# Mutating a nanobody against an antibiotic biosynthesis monooxygenase

The target was an antibiotic biosynthesis monooxygenase from Actinomycetes.

Target sequence: MSVIMIAEVAGADATFIDAMRAAGVAEALATRPGFVSHISGAADSGYRVVEVWESREAHQDWVDKVVLPNMPPGAPAPTTEYIDLLMAVPEG

Starting nanobody, numbered sequentially: QVQLQESGGGSVQPGGSLTLSCAASGYTDGTFVMGWFRQAPGKENEGVAAIFIYTGITTYADSVKGRFTISRDNAKDTVYLRMNSLKPEDTAIYYCASFVIYDDEGFFEVYWGQGTQVTVSS

This is the structural model for those sequences.
């Protein structure tokens, strides 16, 4: 069952995200096994991310193999929620 | 707070080479990416190259692949941009950026240098 992953990235705003996109993060993500889609935007409380993955395990593998190794040791993970995907339009 | 000092800009003819450097100081423990951005007159700021500090992975804009190389001195908080085969289209102010996460709160900041001019003209 595909999942919706929801996360909040505190302190990130449009400028930070534009810079990360220019640094090639989108390309790395788009090629990950099990990745389906990414949308994100600025909210009052920070940058909110919504992604679809083929499984929770696929997203966790991305975090463990790519995200965390590129962060300082002990960096905290963003708050992450997973929700079962029941419907998407357009259908993938 | 992170302070960034760029150097190495200047004027060259098409086909020439320059190497830019960017030294970081202050709070550098949370830096996980450093990179180069550029802004040409009347244009938006665009990413040029970046290096992920802990893995050494590098990324490049399509317009500079094969011509520019980003590298880092592992013993220092300094990154370099070696620019070969320069074209008039590369003329811009080049800015160094440092991407920082603050561990306790997990929030992100970007710090910018003041920029260094690169001019490529006949």
């Amino acid at each position: 069952m595909s999942v919706i992953m929801i996360a909040e990235v505190a302190g990130a705003d449009a400028t930070f995200i534009d810079a990360m996109r220019a640094a090639g993060v989108a390309e790395a993500l788009a090629t990950r096994p099990g990745f389906v889609s990414h949308i994100s935007g600025a909210a009052d409380s920070g940058y909110r991310v919504v992604e679809v993955w083929e499984s929770r395990e696929a997203h966790q593998d991305w975090v463990d193999k790519v995200v965390l190794p590129n962060m300082p040791p002990g960096a905290p993970a963003p708050t992450t929620e997973y929700i079962d995907l029941l419907m998407a339009v357009p259908e993938g | 707070q992170v302070q960034l000092q760029e150097s190495g800009g200047g004027s060259v003819q098409p086909g020439g080479s320059l190497t830019l450097s960017c030294a970081a100081s202050g709070y550098t423990d949370g830096t996980f990416v450093m990179g180069w951005f550029r802004q040409a007159p009347g244009k938006e700021n665009e990413g040029v190259a970046a290096i992920f500090i802990y893995t050494g992975i590098t990324t490049y804009a399509d317009s500079v692949k094969g011509r520019f190389t980003i590298s880092r001195d592992n013993a220092k908080d300094t990154v370099y941009l070696r620019m070969n085969s320069l074209k008039p289209e590369d003329t811009a102010i080049y800015y160094c950026a440092s991407f920082v996460i603050y561990d306790d709160e997990g929030f992100f900041e970007v710090y910018w240098g003041q920029g260094t001019q690169v001019t490529v003209s006949s």

Nothing was measured experimentally; all structures and effects on binding were computed.

## T59V and D103N

Binder T59, in CDR2, hydrogen-bonded to the backbone of target A23 and lay against G24. Binder D103, in CDR3, only grazed target P73, A75 and P76. With valine and asparagine in their places, the variant scored far above the start and became the working design.

V59 kept only the G24 contact, while N103 hydrogen-bonded to the P73 backbone and packed against A75 and P76. Binder F108 also gained a main-chain hydrogen bond with target G11, and binder F37 lost target A19. Unlike aspartate, asparagine can donate a hydrogen bond to a carbonyl, which may have helped, though neither mutation was tested alone.

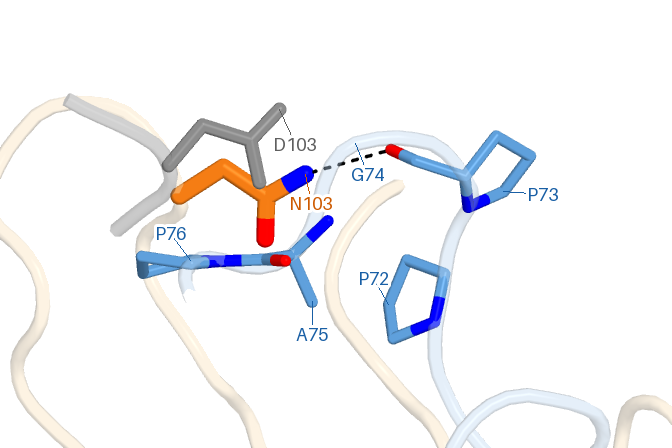
D103N beside target P72 to P76, with the old side chain gray, the new one orange and the target's residues blue. These views use one predicted model apiece and draw its polar contacts as dashes; the discussion ignores those that don't recur across predictions.

## Y54L

In CDR2, Y54 lay along target N70, M71, P72 and P73. Leucine here was predicted to destabilize the complex severely. No reliable pose emerged, but aromatic rings stack well on prolines, and a shorter, branched side chain probably could not cover this stretch.

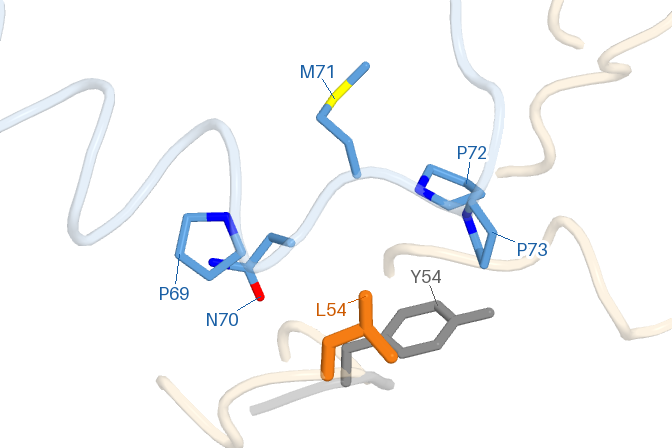
Y54L with target P69 to P73.

## F99L

F99, in CDR3, rested on the helical target residues F16, A19 and M20. The leucine variant scored far below the working design and could not be placed with confidence. Hydrophobicity alone was apparently insufficient without the ring's reach and flat face.

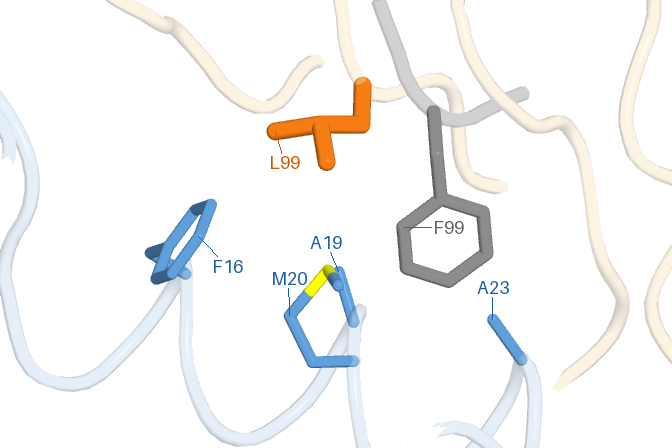
F99L with target F16, A19, M20 and A23.

## F32H

Histidine replaced F32 of CDR1, which contacted target F16, M20 and M71. A large destabilization was predicted, and the binding mode became uncertain. A smaller, polar ring was probably a poor partner for a phenylalanine and two methionines.

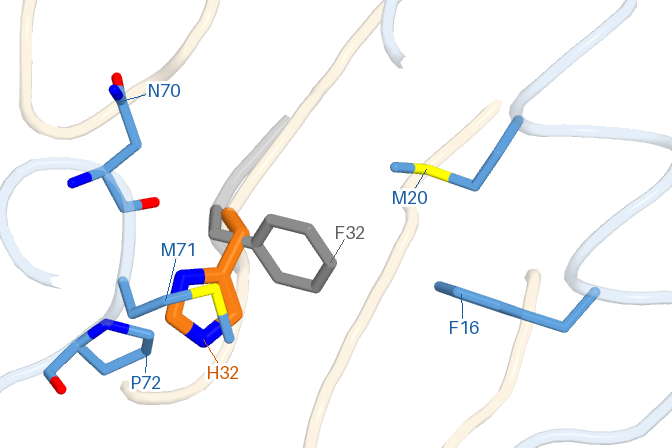
F32H laid onto the earlier pose, with target F16, M20 and N70 to P72.

## G106T

G106, in CDR3, made only glancing contact with target G11 and P76. The threonine variant scored about level with the working design, so glycine stayed. T106 packed against target A10 and P76, but these added contacts seemed to bring no net benefit.

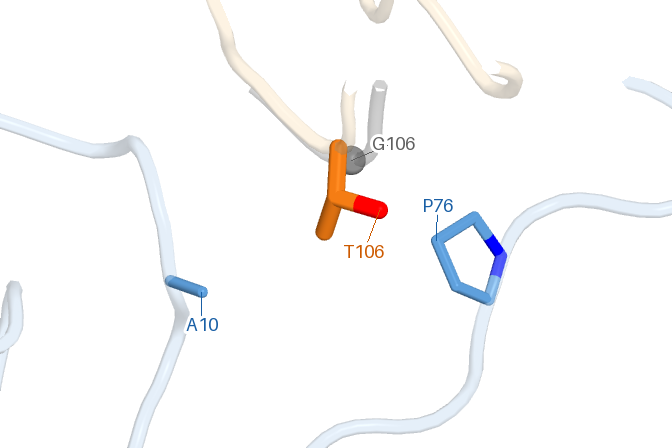
G106T with target A10 and P76.

## G30T and T55H

G30, in CDR1, just reached target P72, while T55, in CDR2, packed against target P69 and N70 and hydrogen-bonded to the latter. Together the mutations scored far below the working design, with no dependable pose. Losing the threonine's hydrogen bond is one plausible cause, and restricting the CDR1 backbone is another.

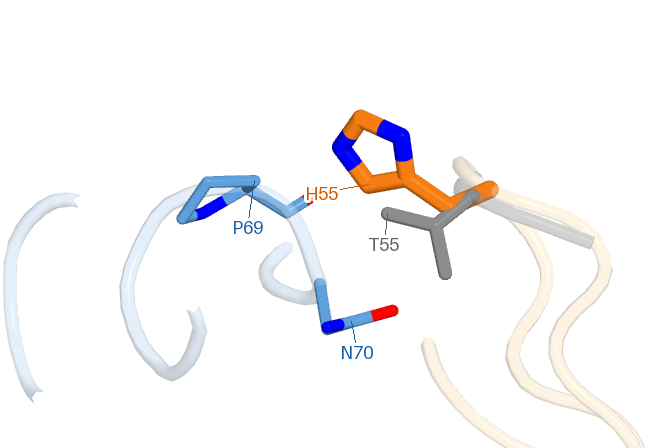
T55H with target P69 and N70.

## V33R

Arginine replaced V33, a CDR1 residue that brushed target V25. The mutation was predicted to destabilize the complex greatly. Its contacts could not be established, but a long, charged side chain would probably be costly to bury against this nonpolar surface.

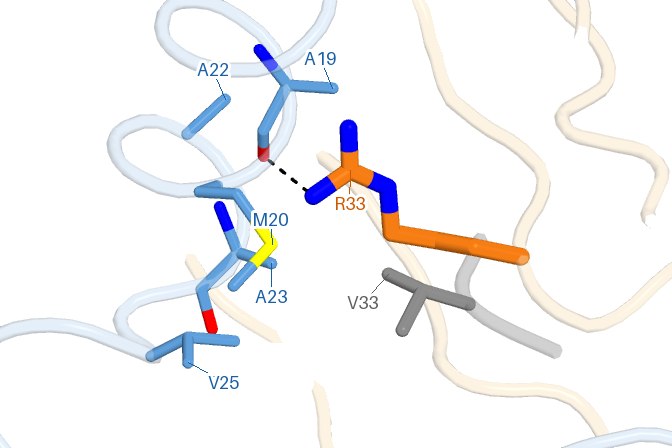
V33R with target A19, M20, A22, A23 and V25.

## F52K

F52, in CDR2, sat against target V25, L29 and N70. With lysine there, the variant scored far below the working design and had no well-defined pose. The likely trouble was trading a broad ring for a flexible, charged chain beside two aliphatic residues.

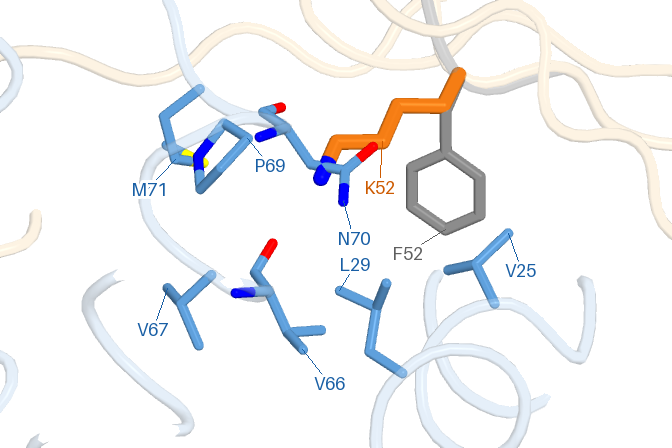
F52K laid onto the earlier pose, with target residues including V25, L29 and N70.

## F107H and F108M

In CDR3, F107 only skimmed target G11. Its neighbor F108 packed against target V9, A12, F16 and M71 and shared a main-chain hydrogen bond with G11. The double mutation left predicted stability essentially unchanged and was not kept.

H107 remained peripheral. M108 retained the hydrogen bond and covered target V9, G11, A12 and F16, though not M71. Among other shifts, binder T55 gained a backbone hydrogen bond to target N70, and binder N103 lost its bond to target P73. Methionine seemed large and pliable enough to stand in for the ring.

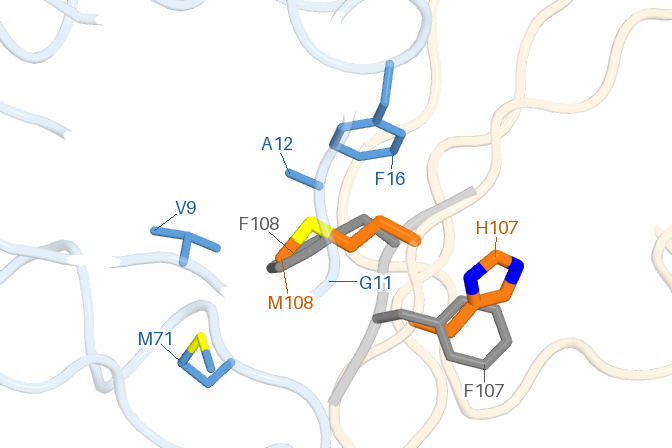
F108M and F107H with target V9, G11, A12, F16 and M71.

## F52Y and F107I

Tyrosine replaced binder F52, which contacted target V25, L29 and N70, and isoleucine replaced binder F107, which hardly met target G11. This variant scored above the working design, and both mutations were carried forward.

Y52 packed against V25 and N70 and hydrogen-bonded to the V25 backbone, but no longer touched L29. I107 stayed marginal, and binder Y54 lost target N70. Keeping the ring while adding a hydroxyl may explain the gain, although a contribution from I107 cannot be excluded.

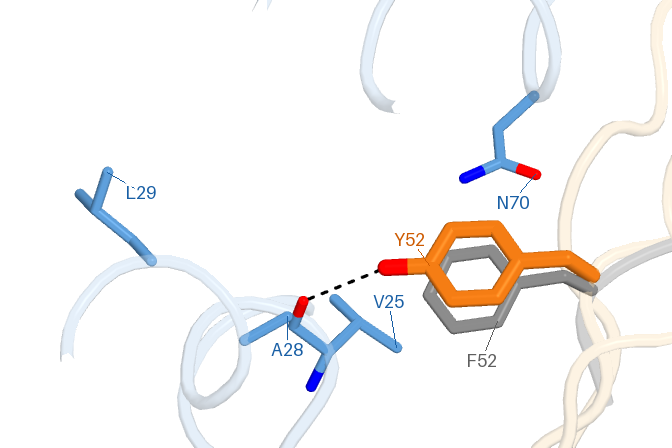
F52Y with target V25, A28, L29 and N70.

## G106S

Binder G106, still in light contact with target G11 and P76, became serine. The prediction was a strongly destabilized complex, without a trustworthy pose. The loop may have needed glycine's flexibility, but threonine had been tolerated before F52Y and F107I, so any such need would depend on context. The contacts did not explain the difference.

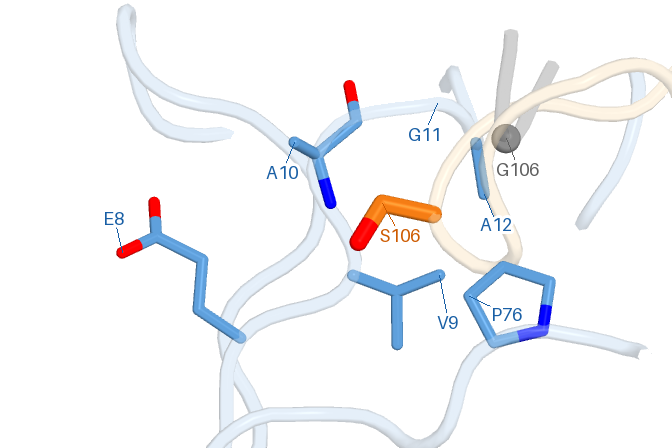
G106S laid onto the earlier pose, with target E8 to A12 and P76.

## F32P and Y52R

Binder F32 now contacted target F16, M20, M71 and P72, while binder Y52 lay on target V25 and N70 and bonded to the V25 backbone. Substituting proline and arginine gave a variant that scored far below the working design.

The nanobody adopted a different pose, with P32 on target A23 and R52 on target A22. Removing both rings probably left too little to hold the original arrangement.

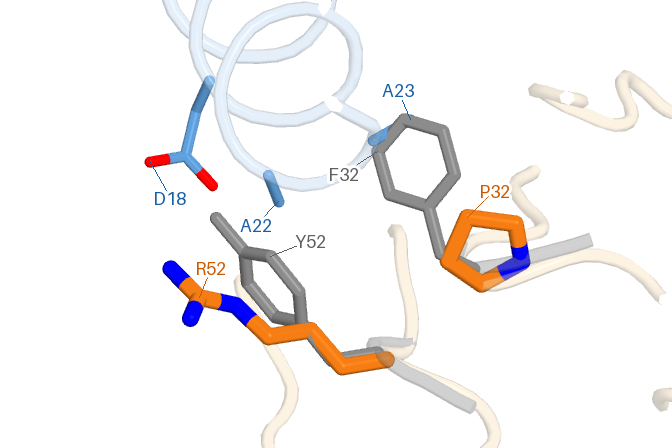
F32P and Y52R with target D18, A22 and A23, the old binder laid onto the new pose.

## G106L

Leucine was placed at binder G106, on the fringe of target G11 and P76. It was predicted to destabilize the complex substantially.

L106 reached P76, and binder A50 and Y54 picked up target A23 and N70, respectively. However, binder F32 lost target P72, and binder Y52 lost both its packing and its hydrogen bond with target V25. Bulk at this edge may have shifted the nanobody, although size would not account for the serine result.

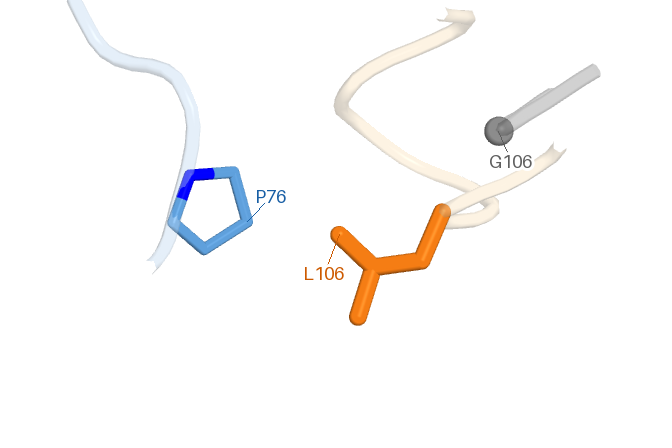
G106L with target P76.

## T55N and V59N

Two CDR2 residues became asparagine: T55, which touched target P69 and hydrogen-bonded to N70, and V59, which rested on target G24. The variant scored far below the working design, and its placement was uncertain. Both sites lost a compact, β-branched side chain, which may have spoiled the close fit at either.

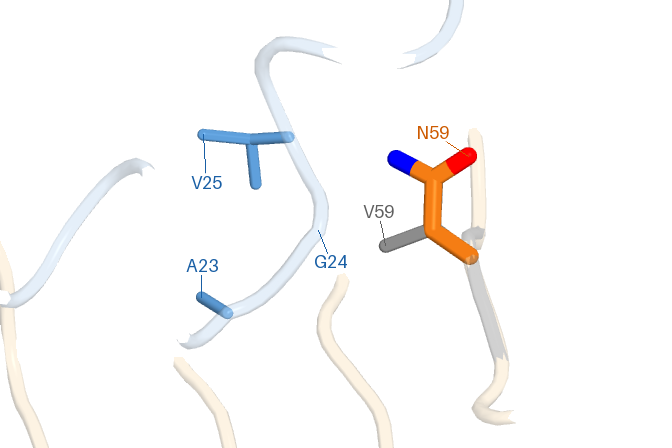
V59N laid onto the earlier pose, with target A23, G24 and V25.

## F32Y and V33F

These mutations enlarged adjacent CDR1 residues, F32 amid target F16, M20, M71 and P72, and V33 at the edge of target V25. The pair was predicted to destabilize the complex heavily, and no credible pose was found. A buried hydroxyl at 32 or crowding at 33 could have been responsible.

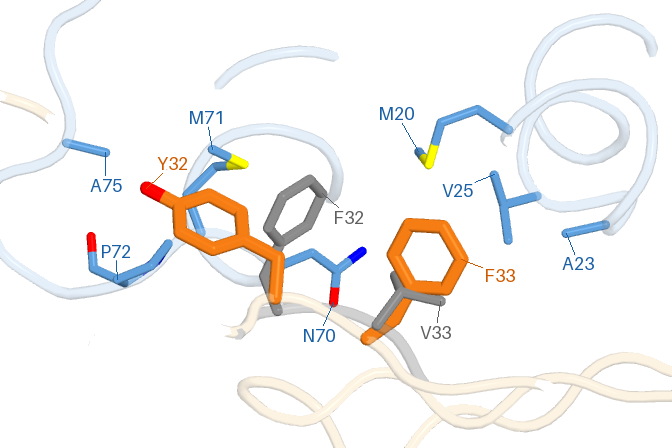
F32Y and V33F laid onto the earlier pose, with target residues including M20, V25, M71 and P72.

## Y52T and V59I

Binder Y52 spanned target V25 and N70, with a hydrogen bond to the V25 backbone, and binder V59 covered target G24. The threonine and isoleucine combination scored far below the working design and gave no reliable structure. Threonine was probably too short to replace the ring, though isoleucine's extra bulk may also have hurt.

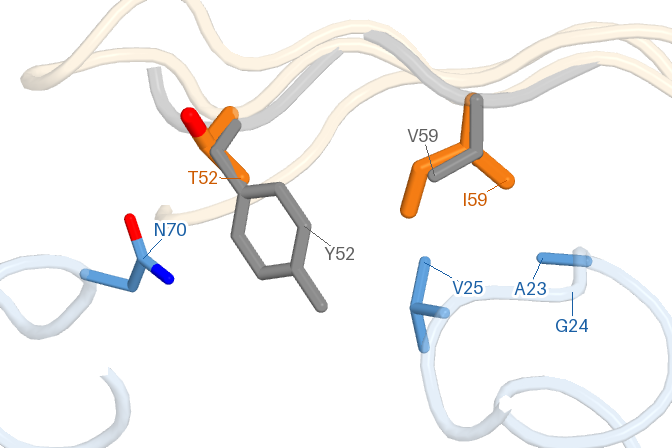
V59I and Y52T laid onto the earlier pose, with target A23, G24, V25 and N70.

## I107D and F108V

Binder I107 scarcely reached target G11, whereas binder F108 bonded to that residue's backbone and packed against target V9, A12, F16 and M71. Aspartate and valine here were predicted to destabilize the complex sharply, leaving the pose unresolved. Valine lacks the reach of phenylalanine or methionine, a plausible cause, but the new charge at 107 could have contributed.

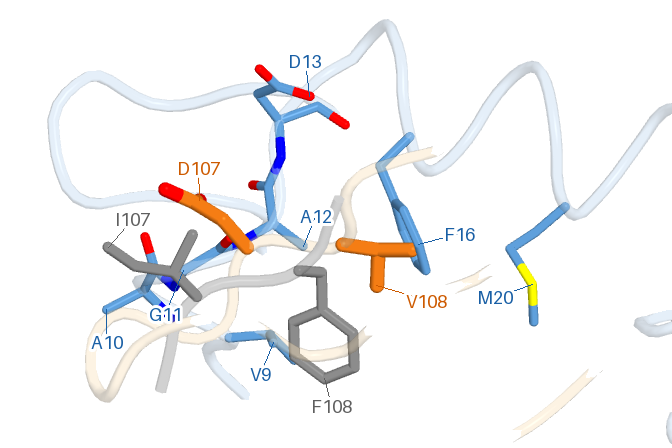
F108V and I107D laid onto the earlier pose, with target V9 to D13, F16 and M20.

## V33L

V33 of CDR1, in slight contact with target V25, was lengthened to leucine. The variant scored above the working design and replaced it.

L33 packed against target M20, suggesting that a modest nonpolar extension filled available space without arginine's charge or phenylalanine's bulk. Binder Y52 lost its hydrogen bond to target V25, so that bond was apparently dispensable here.

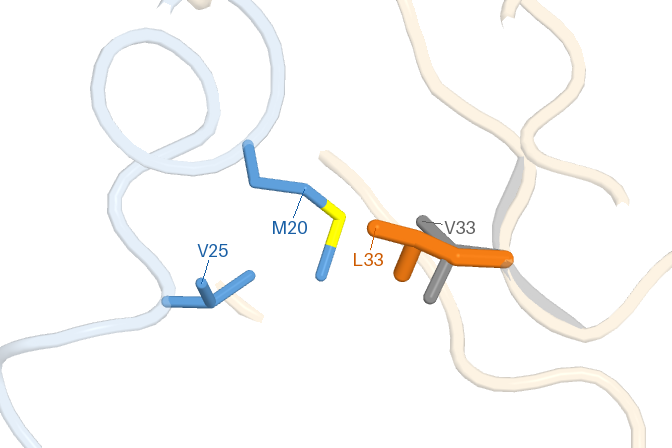
V33L with target M20 and V25.

## V33L, F52Y, T59V, D103N and F107I together

The best design carried these five mutations, scored far above the start and had a confidently predicted interface.

Final sequence: QVQLQESGGGSVQPGGSLTLSCAASGYTDGTFLMGWFRQAPGKENEGVAAIYIYTGITVYADSVKGRFTISRDNAKDTVYLRMNSLKPEDTAIYYCASFVIYNDEGIFEVYWGQGTQVTVSS

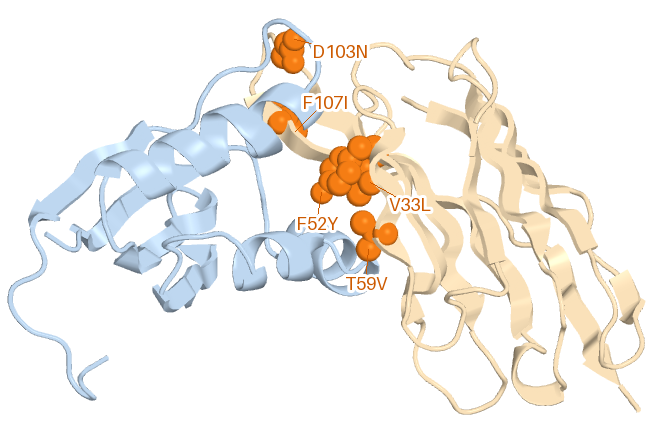
The final complex, with the target pale blue, the binder pale orange and the mutated side chains as orange spheres.

## What the predictions favored

The models favored a largely aromatic binder surface over target F16, M20, V25 and the P69 to P73 stretch. On the binder, that meant phenylalanine at 32 and 99, tyrosine at 54, a ring at 52 and leucine at 33 to reach target M20. Position 108 suited a large nonpolar side chain against target V9 and F16, with phenylalanine retained and methionine apparently tolerated.

Around this core, the best design used compact, neutral residues: T55 bonding to target N70, V59 against target G24 and N103 bonding to the target P73 backbone. The evidence for these came only from paired mutations. Binder position 107 contributed little contact, and glycine was the safest choice at 106.

The predictions argued against shrinking the rings at binder positions 32, 52, 54 and 99, placing positive charge at 33 or 52, or adding bulk at the rim at the expense of central packing.